Q: The target is acylphosphatase from Deinococcus: MKRLSCLVGGNFNGYPQFLKRYALDLKLCGYIETLQDGRLEVVAEGHEKDLERFLHWIKRGNPASQPRILDTQWSESTGLQGYHIH

The starting nanobody, numbered sequentially along its chain, is: EVQLVESGGGTVQPGGSLRLSCEVSGTGFTPVPFGWDRQAPGKQRELVATIYNESLIAYADSVKGRFAISRDKDKNTVYLEMNNLKPEDTAVYYCDVDAIDDETGDVVRSWGQGTQVTVSS

Structure prediction before any mutation:
């Protein structure tokens, strides 16, 4: 079990809700927080393959949101439960 | 290897409708999500619609309310219903898919050859 932490910039319209559904479908735990400057902190914990798939979809974006990954950190899982938008 | 074949393009008058289809074929892959992109002459390719499942769909603002993406549950086929078409919708439309390798879990994004949509009076 690993932890993925991403700092995401760009333009967003409903992107946290979109990403939460991806995370839940992959059975990931974690959270998304909107920072004061509008960037997103996206954190997920789970199996490394599922986290890589999640990272791919964070980068992909959708027609309503144009994300740009600014930073990516990998670490050991800390035992987060559920997936939450803060 | 994943192959995508778009069809259903053509020429219509403003206010008209078209239905695009995309058939996805190949073995050893799980195709998700699906999308439609378009590229007008002299413009950058843009995402138009994305479908992960029937509850997770996103549209570009320029087509929201006029276009509808859908997926055939029994086949790897995705559709784009285009209504109230406008001259600015003129473009080559590409189907795209993220294909998940069933063995490795790697994700590869693929596009088809495109289908021309022309809206002119």

A: All structures and changes in binding described here are computed, not measured.

Q: Which way does predicted affinity move with Glu54 to Asp in the binder's CDR2?

A: Upward. Neither residue steadily touches the target, so the cause is unclear. Elsewhere, binder Val32, Thr50 and Tyr52 gain packing on target Trp57, Asn62 and Arg21 respectively, while binder Thr104 loses a backbone hydrogen bond to target Lys49. This variant becomes the baseline.

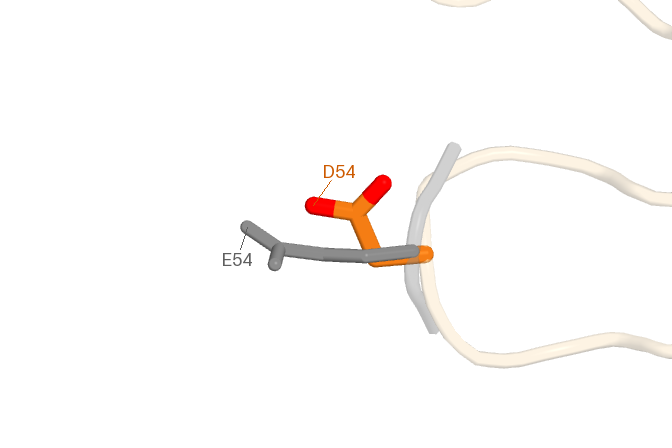
Glu54 to Asp, with the old side chain gray and the new one orange; target residues, blue in the close-ups, are too distant to appear. Dashes in these pictures mark polar contacts in a single prediction; the discussion ignores those that don't recur across predictions.

Q: Is Ala58 to His, also in CDR2, positive, negative or null for predicted affinity?

A: Strongly negative. Alanine sits against target Asn62, but with histidine no reliable complex emerges. The spot may be too tight for a ring. The baseline stays.

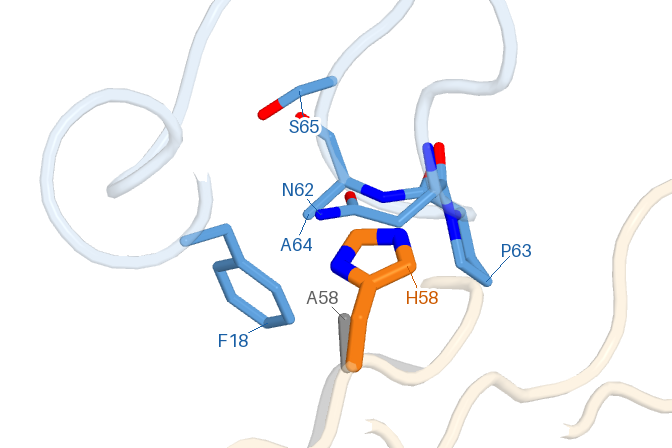
Ala58 to His, overlaid on the baseline pose, near target Phe18, Asn62 and Pro63.

Q: Does Tyr52 to Phe in CDR2 improve predicted binding?

A: No, it worsens. Tyrosine lies against target Arg21, Tyr22 and Asp25, hydrogen bonding to the last. Phenylalanine loses that bond and the Arg21 contact. Keeping the bulky ring without its polar anchor seems a poor trade, and the mutation is dropped.

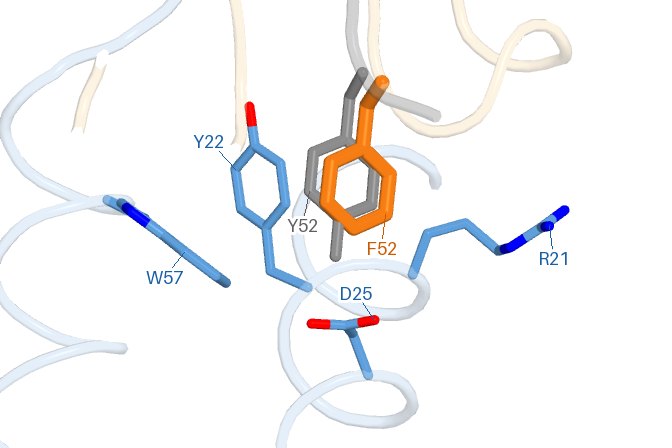
Tyr52 to Phe beside target Arg21, Tyr22, Asp25 and Trp57.

Q: Is the CDR2 variant Tyr59 to Phe predicted to be a poorer binder than the baseline?

A: No, about equivalent. Tyrosine only grazes target Pro63 and Ala64, and phenylalanine grazes Pro63, so the hydroxyl probably contributes little. The baseline keeps tyrosine.

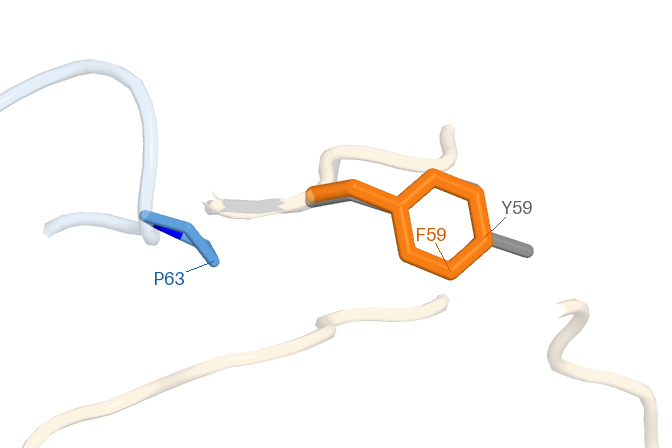
Tyr59 to Phe near target Pro63.

Q: How would Thr50 to Ile in CDR2, with Asp98 to Asn and Gly105 to Leu in CDR3, change modelled engagement?

A: They weaken it sharply, leaving no dependable pose, and are discarded. In the baseline, Thr50 touches target Asn62, Gly105 makes a backbone hydrogen bond to target Arg53, and Asp98 forms a salt bridge with target Arg60. Neutralizing Asp98 is a plausible cost, but the three effects cannot be separated.

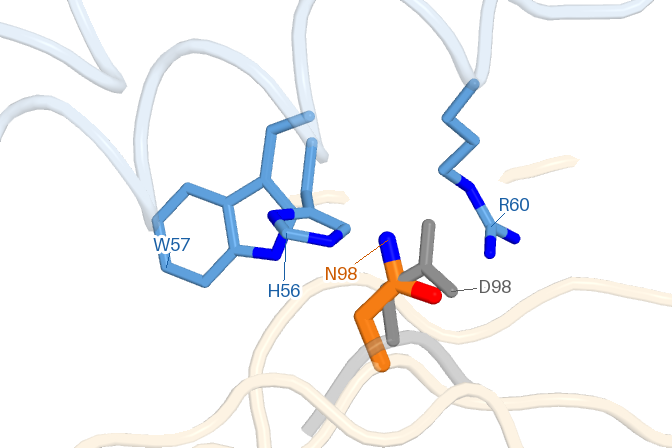
Asp98 to Asn, overlaid on the baseline pose, with target His56, Trp57 and Arg60.

Q: With Tyr52 to Gln, Leu56 to Thr and Ala58 to Asn, all in CDR2, would predicted binding suffer?

A: Yes, badly, and the binder cannot be placed with confidence. The original residues together cover target Phe18, Arg21, Tyr22, Asp25 and Asn62. The polar replacements may cover this partly aromatic patch poorly, though no single one can be blamed. None is kept.

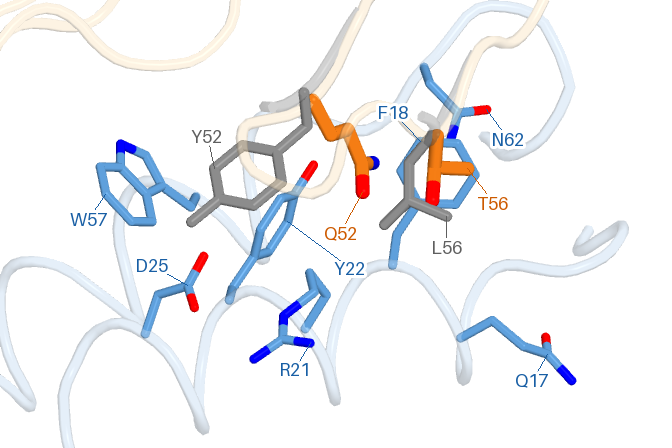
Tyr52 to Gln and Leu56 to Thr, overlaid on the baseline pose, near target Phe18, Arg21, Tyr22 and Asp25.

Q: Where does Pro31 to Asp in CDR1 take predicted affinity?

A: Downward. Proline brushes target Asp25 and Trp57, while aspartate brushes Arg53 and Trp57. Binder Val32 and Asp98 also lose contacts with target Trp57, suggesting that proline helps hold a useful loop shape. Proline stays.

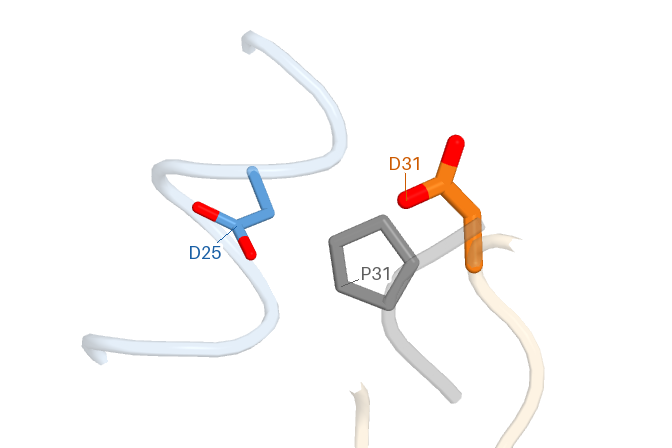
Pro31 to Asp near target Asp25.

Q: How do the predictions rate Thr50 to Pro and Ile57 to Leu in CDR2, plus Val107 to Phe in CDR3?

A: Strongly negative, with no credible pose, so the baseline stands. Thr50 meets target Asn62, Ile57 hardly reaches target Phe18, and Val107 nestles against target Arg53, His56 and Trp57. Proline could distort the backbone, or phenylalanine could crowd its site.

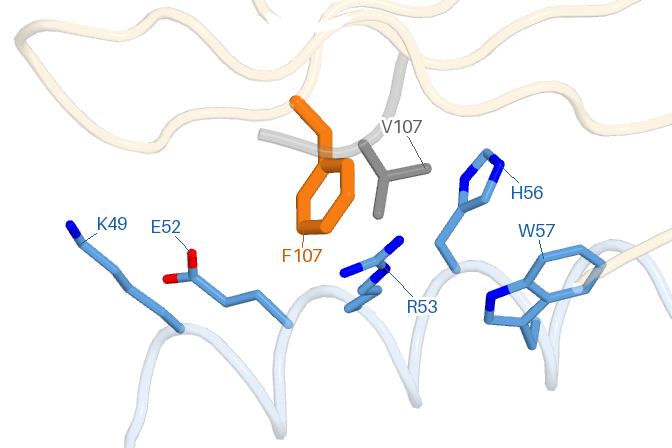
Val107 to Phe near target Arg53, His56 and Trp57.

Q: Do Gly28 to Ser and Phe34 to Tyr in CDR1, with Asn53 to Asp in CDR2, improve predicted binding?

A: Yes, it goes up. Binder position 53 changes from skimming target Asp25 to forming a salt bridge with target Arg21, despite Asp25's like charge nearby. Binder Ser55 also gains a hydrogen bond to that arginine. Position 28 has no steady contact either way, and position 34 loses its backbone hydrogen bond to target Arg60. The salt bridge is an appealing explanation, but it is not isolated. All three mutations enter the baseline.

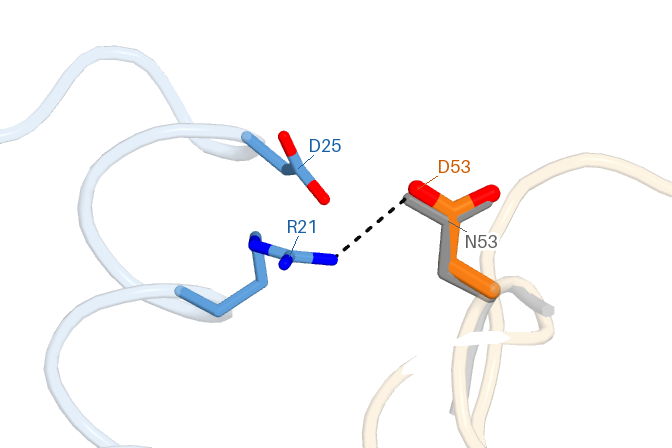
Asn53 to Asp with target Arg21 and Asp25.

Q: Is the CDR1 variant Val32 to Thr expected to bind more poorly than this baseline?

A: Yes. Valine rests on target Trp57, which threonine scarcely touches. The two are similar in size, so a methyl probably suits the indole ring better than a hydroxyl does. Valine stays.

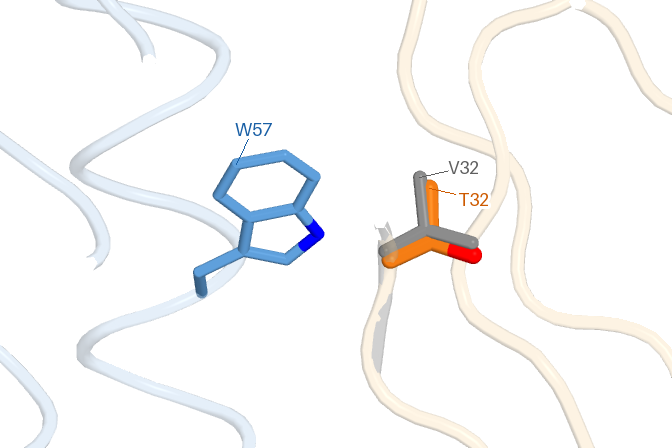
Val32 to Thr beside target Trp57.

Q: How would Tyr52 to Leu in CDR2 change modelled engagement?

A: It strengthens it. Leucine gives up target Asp25, hydrogen bond included, but keeps Arg21 and Tyr22 and reaches Phe18. Binder Thr50 gains a hydrogen bond to target Arg60 and binder Leu56 meets target Gln17, although binder Ser55 loses its bond to target Arg21. Since phenylalanine fares worse than tyrosine, the benefit probably comes from leucine's compact, branched shape more than from hydrophobicity alone. This is the new baseline.

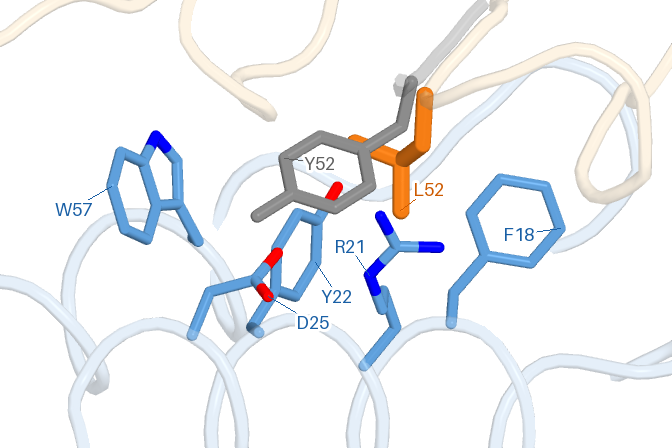
Tyr52 to Leu among target Phe18, Arg21, Tyr22 and Asp25.

Q: Would predicted binding suffer from Pro31 to Lys and Pro33 to Leu in CDR1, with Leu56 to Glu in CDR2?

A: Yes, severely, with no trustworthy pose. In the baseline, Pro31 rests on target Asp25, Pro33 on target Tyr22, Trp57 and Arg60, and Leu56 on target Gln17, Phe18 and Arg21. Losing the prolines may loosen CDR1, and glutamate puts a charge by an aromatic ring. The set is dropped.

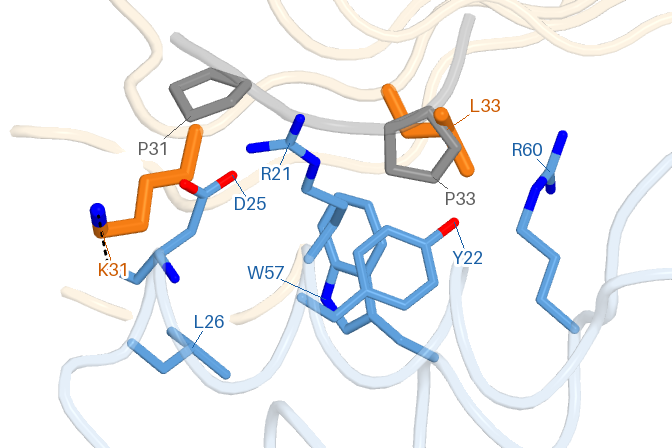
Pro33 to Leu and Pro31 to Lys near target Tyr22, Asp25, Trp57 and Arg60.

Q: Which way does predicted affinity go with Pro33 to Met, Leu52 to Phe and Val107 to Pro, one in each CDR?

A: Downward. Met33 loses target Trp57, Phe52 trades target Phe18 and Arg21 for Asp25 and Trp57, and Pro107 retains only target His56. Binder Thr50 also loses its bond to target Arg60. The packing seems to fit less well overall, and the baseline holds.

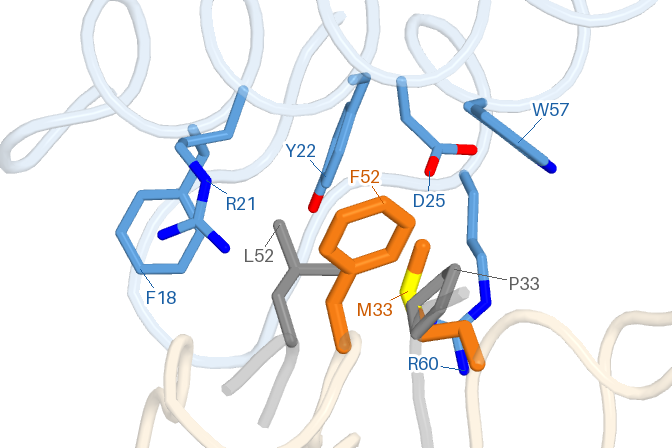
Leu52 to Phe and Pro33 to Met with target Phe18, Tyr22, Trp57 and Arg60.

Q: Is Pro33 to Met alone positive, negative or null for predicted affinity?

A: Strongly negative. Methionine keeps target Tyr22 and Arg60 but again misses Trp57. Binder Pro31 leaves target Asp25, and binder Thr50 loses target Arg60 and Asn62. Proline's compact, rigid ring probably both fits this site and positions its neighbors, so it stays. The contacts do not clearly explain why the preceding triple variant suffers less.

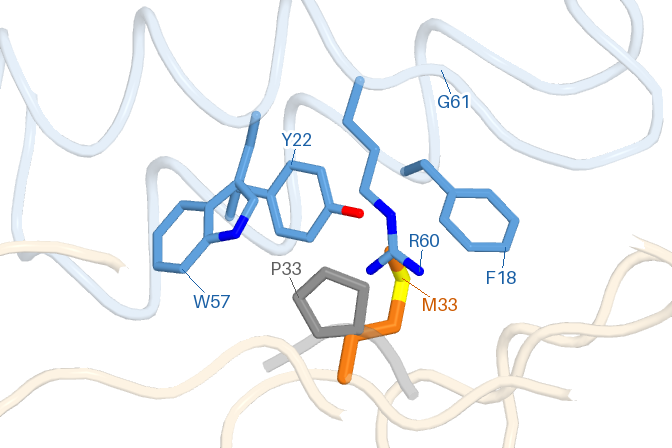
Pro33 to Met among target Phe18, Tyr22, Trp57 and Arg60.

Q: Do Pro33 to Ile in CDR1, with Asp96 to Lys and Val107 to Asn in CDR3, improve predicted binding?

A: No, it is far worse, and no convincing complex forms. Lysine replaces a salt bridge to target Arg60 with likely repulsion, while both other mutations alter residues lying on target Trp57. Any could contribute, and none is kept.

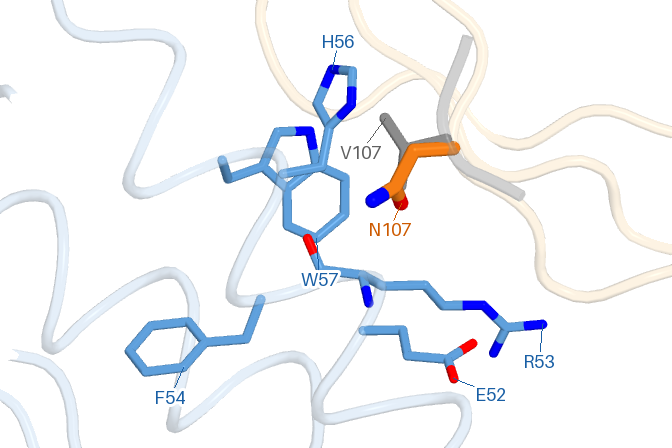
Val107 to Asn, overlaid on the baseline pose, near target Arg53, His56 and Trp57.

Q: Is the variant with Pro33 to Met in CDR1, plus Asp53 to Leu and Ile57 to Ala in CDR2, a poorer binder in the predictions?

A: Yes, much poorer. Met33 touches target Phe18 and Arg60 but loses Tyr22 and Trp57. Leu53 lies against target Arg21 and Asp25 without a salt bridge, and Ala57 loses a faint contact with target Phe18. Met33 alone already causes a large predicted loss, so this says little about the other two. The baseline is unchanged.

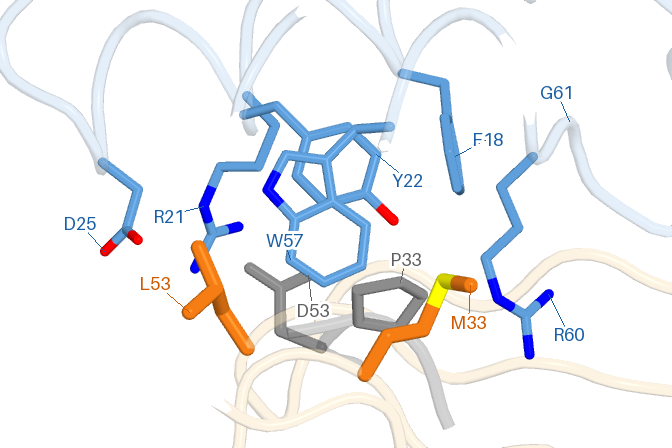
Pro33 to Met and Asp53 to Leu near target Phe18, Arg21, Asp25 and Arg60.

Q: Which design is best overall?

A: The one carrying Gly28 to Ser, Phe34 to Tyr, Tyr52 to Leu, Asn53 to Asp and Glu54 to Asp. It has a confidently modelled interface and is predicted to bind far better than the start.

Its sequence is: EVQLVESGGGTVQPGGSLRLSCEVSGTSFTPVPYGWDRQAPGKQRELVATILDDSLIAYADSVKGRFAISRDKDKNTVYLEMNNLKPEDTAVYYCDVDAIDDETGDVVRSWGQGTQVTVSS

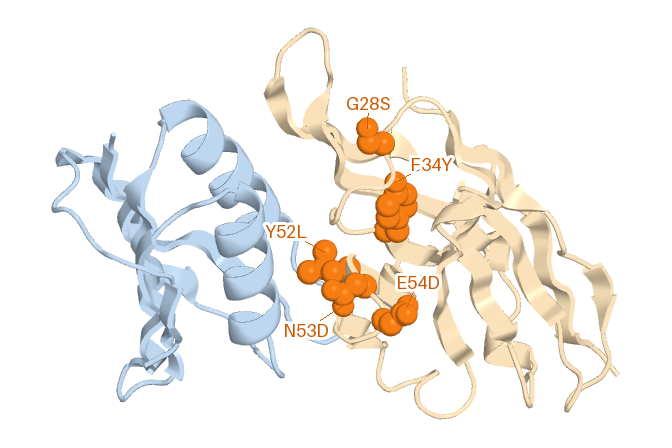
The final complex, with the target pale blue, the binder pale orange and side chains that differ from the start as orange spheres.

Q: What does this target want from a binder?

A: The predictions favor compact nonpolar side chains against its helices. Binder Val32, Pro33, Ile100 and Val107 gather around target Trp57, while binder Leu52 and Leu56 cover target Phe18 and Arg21. At the neighboring target loop, binder Leu47, Thr50 and the small Ala58 meet Asn62.

The favored design also matches the target's positive charges with aspartates: binder Asp96 and Asp98 at target Arg60, binder Asp53 at target Arg21, and binder Asp106 at target Lys49. No single mutation isolates these pairings.

The predictions argue against replacing binder Pro31 or Pro33, making position 32 polar, or putting phenylalanine at 52 or histidine at 58.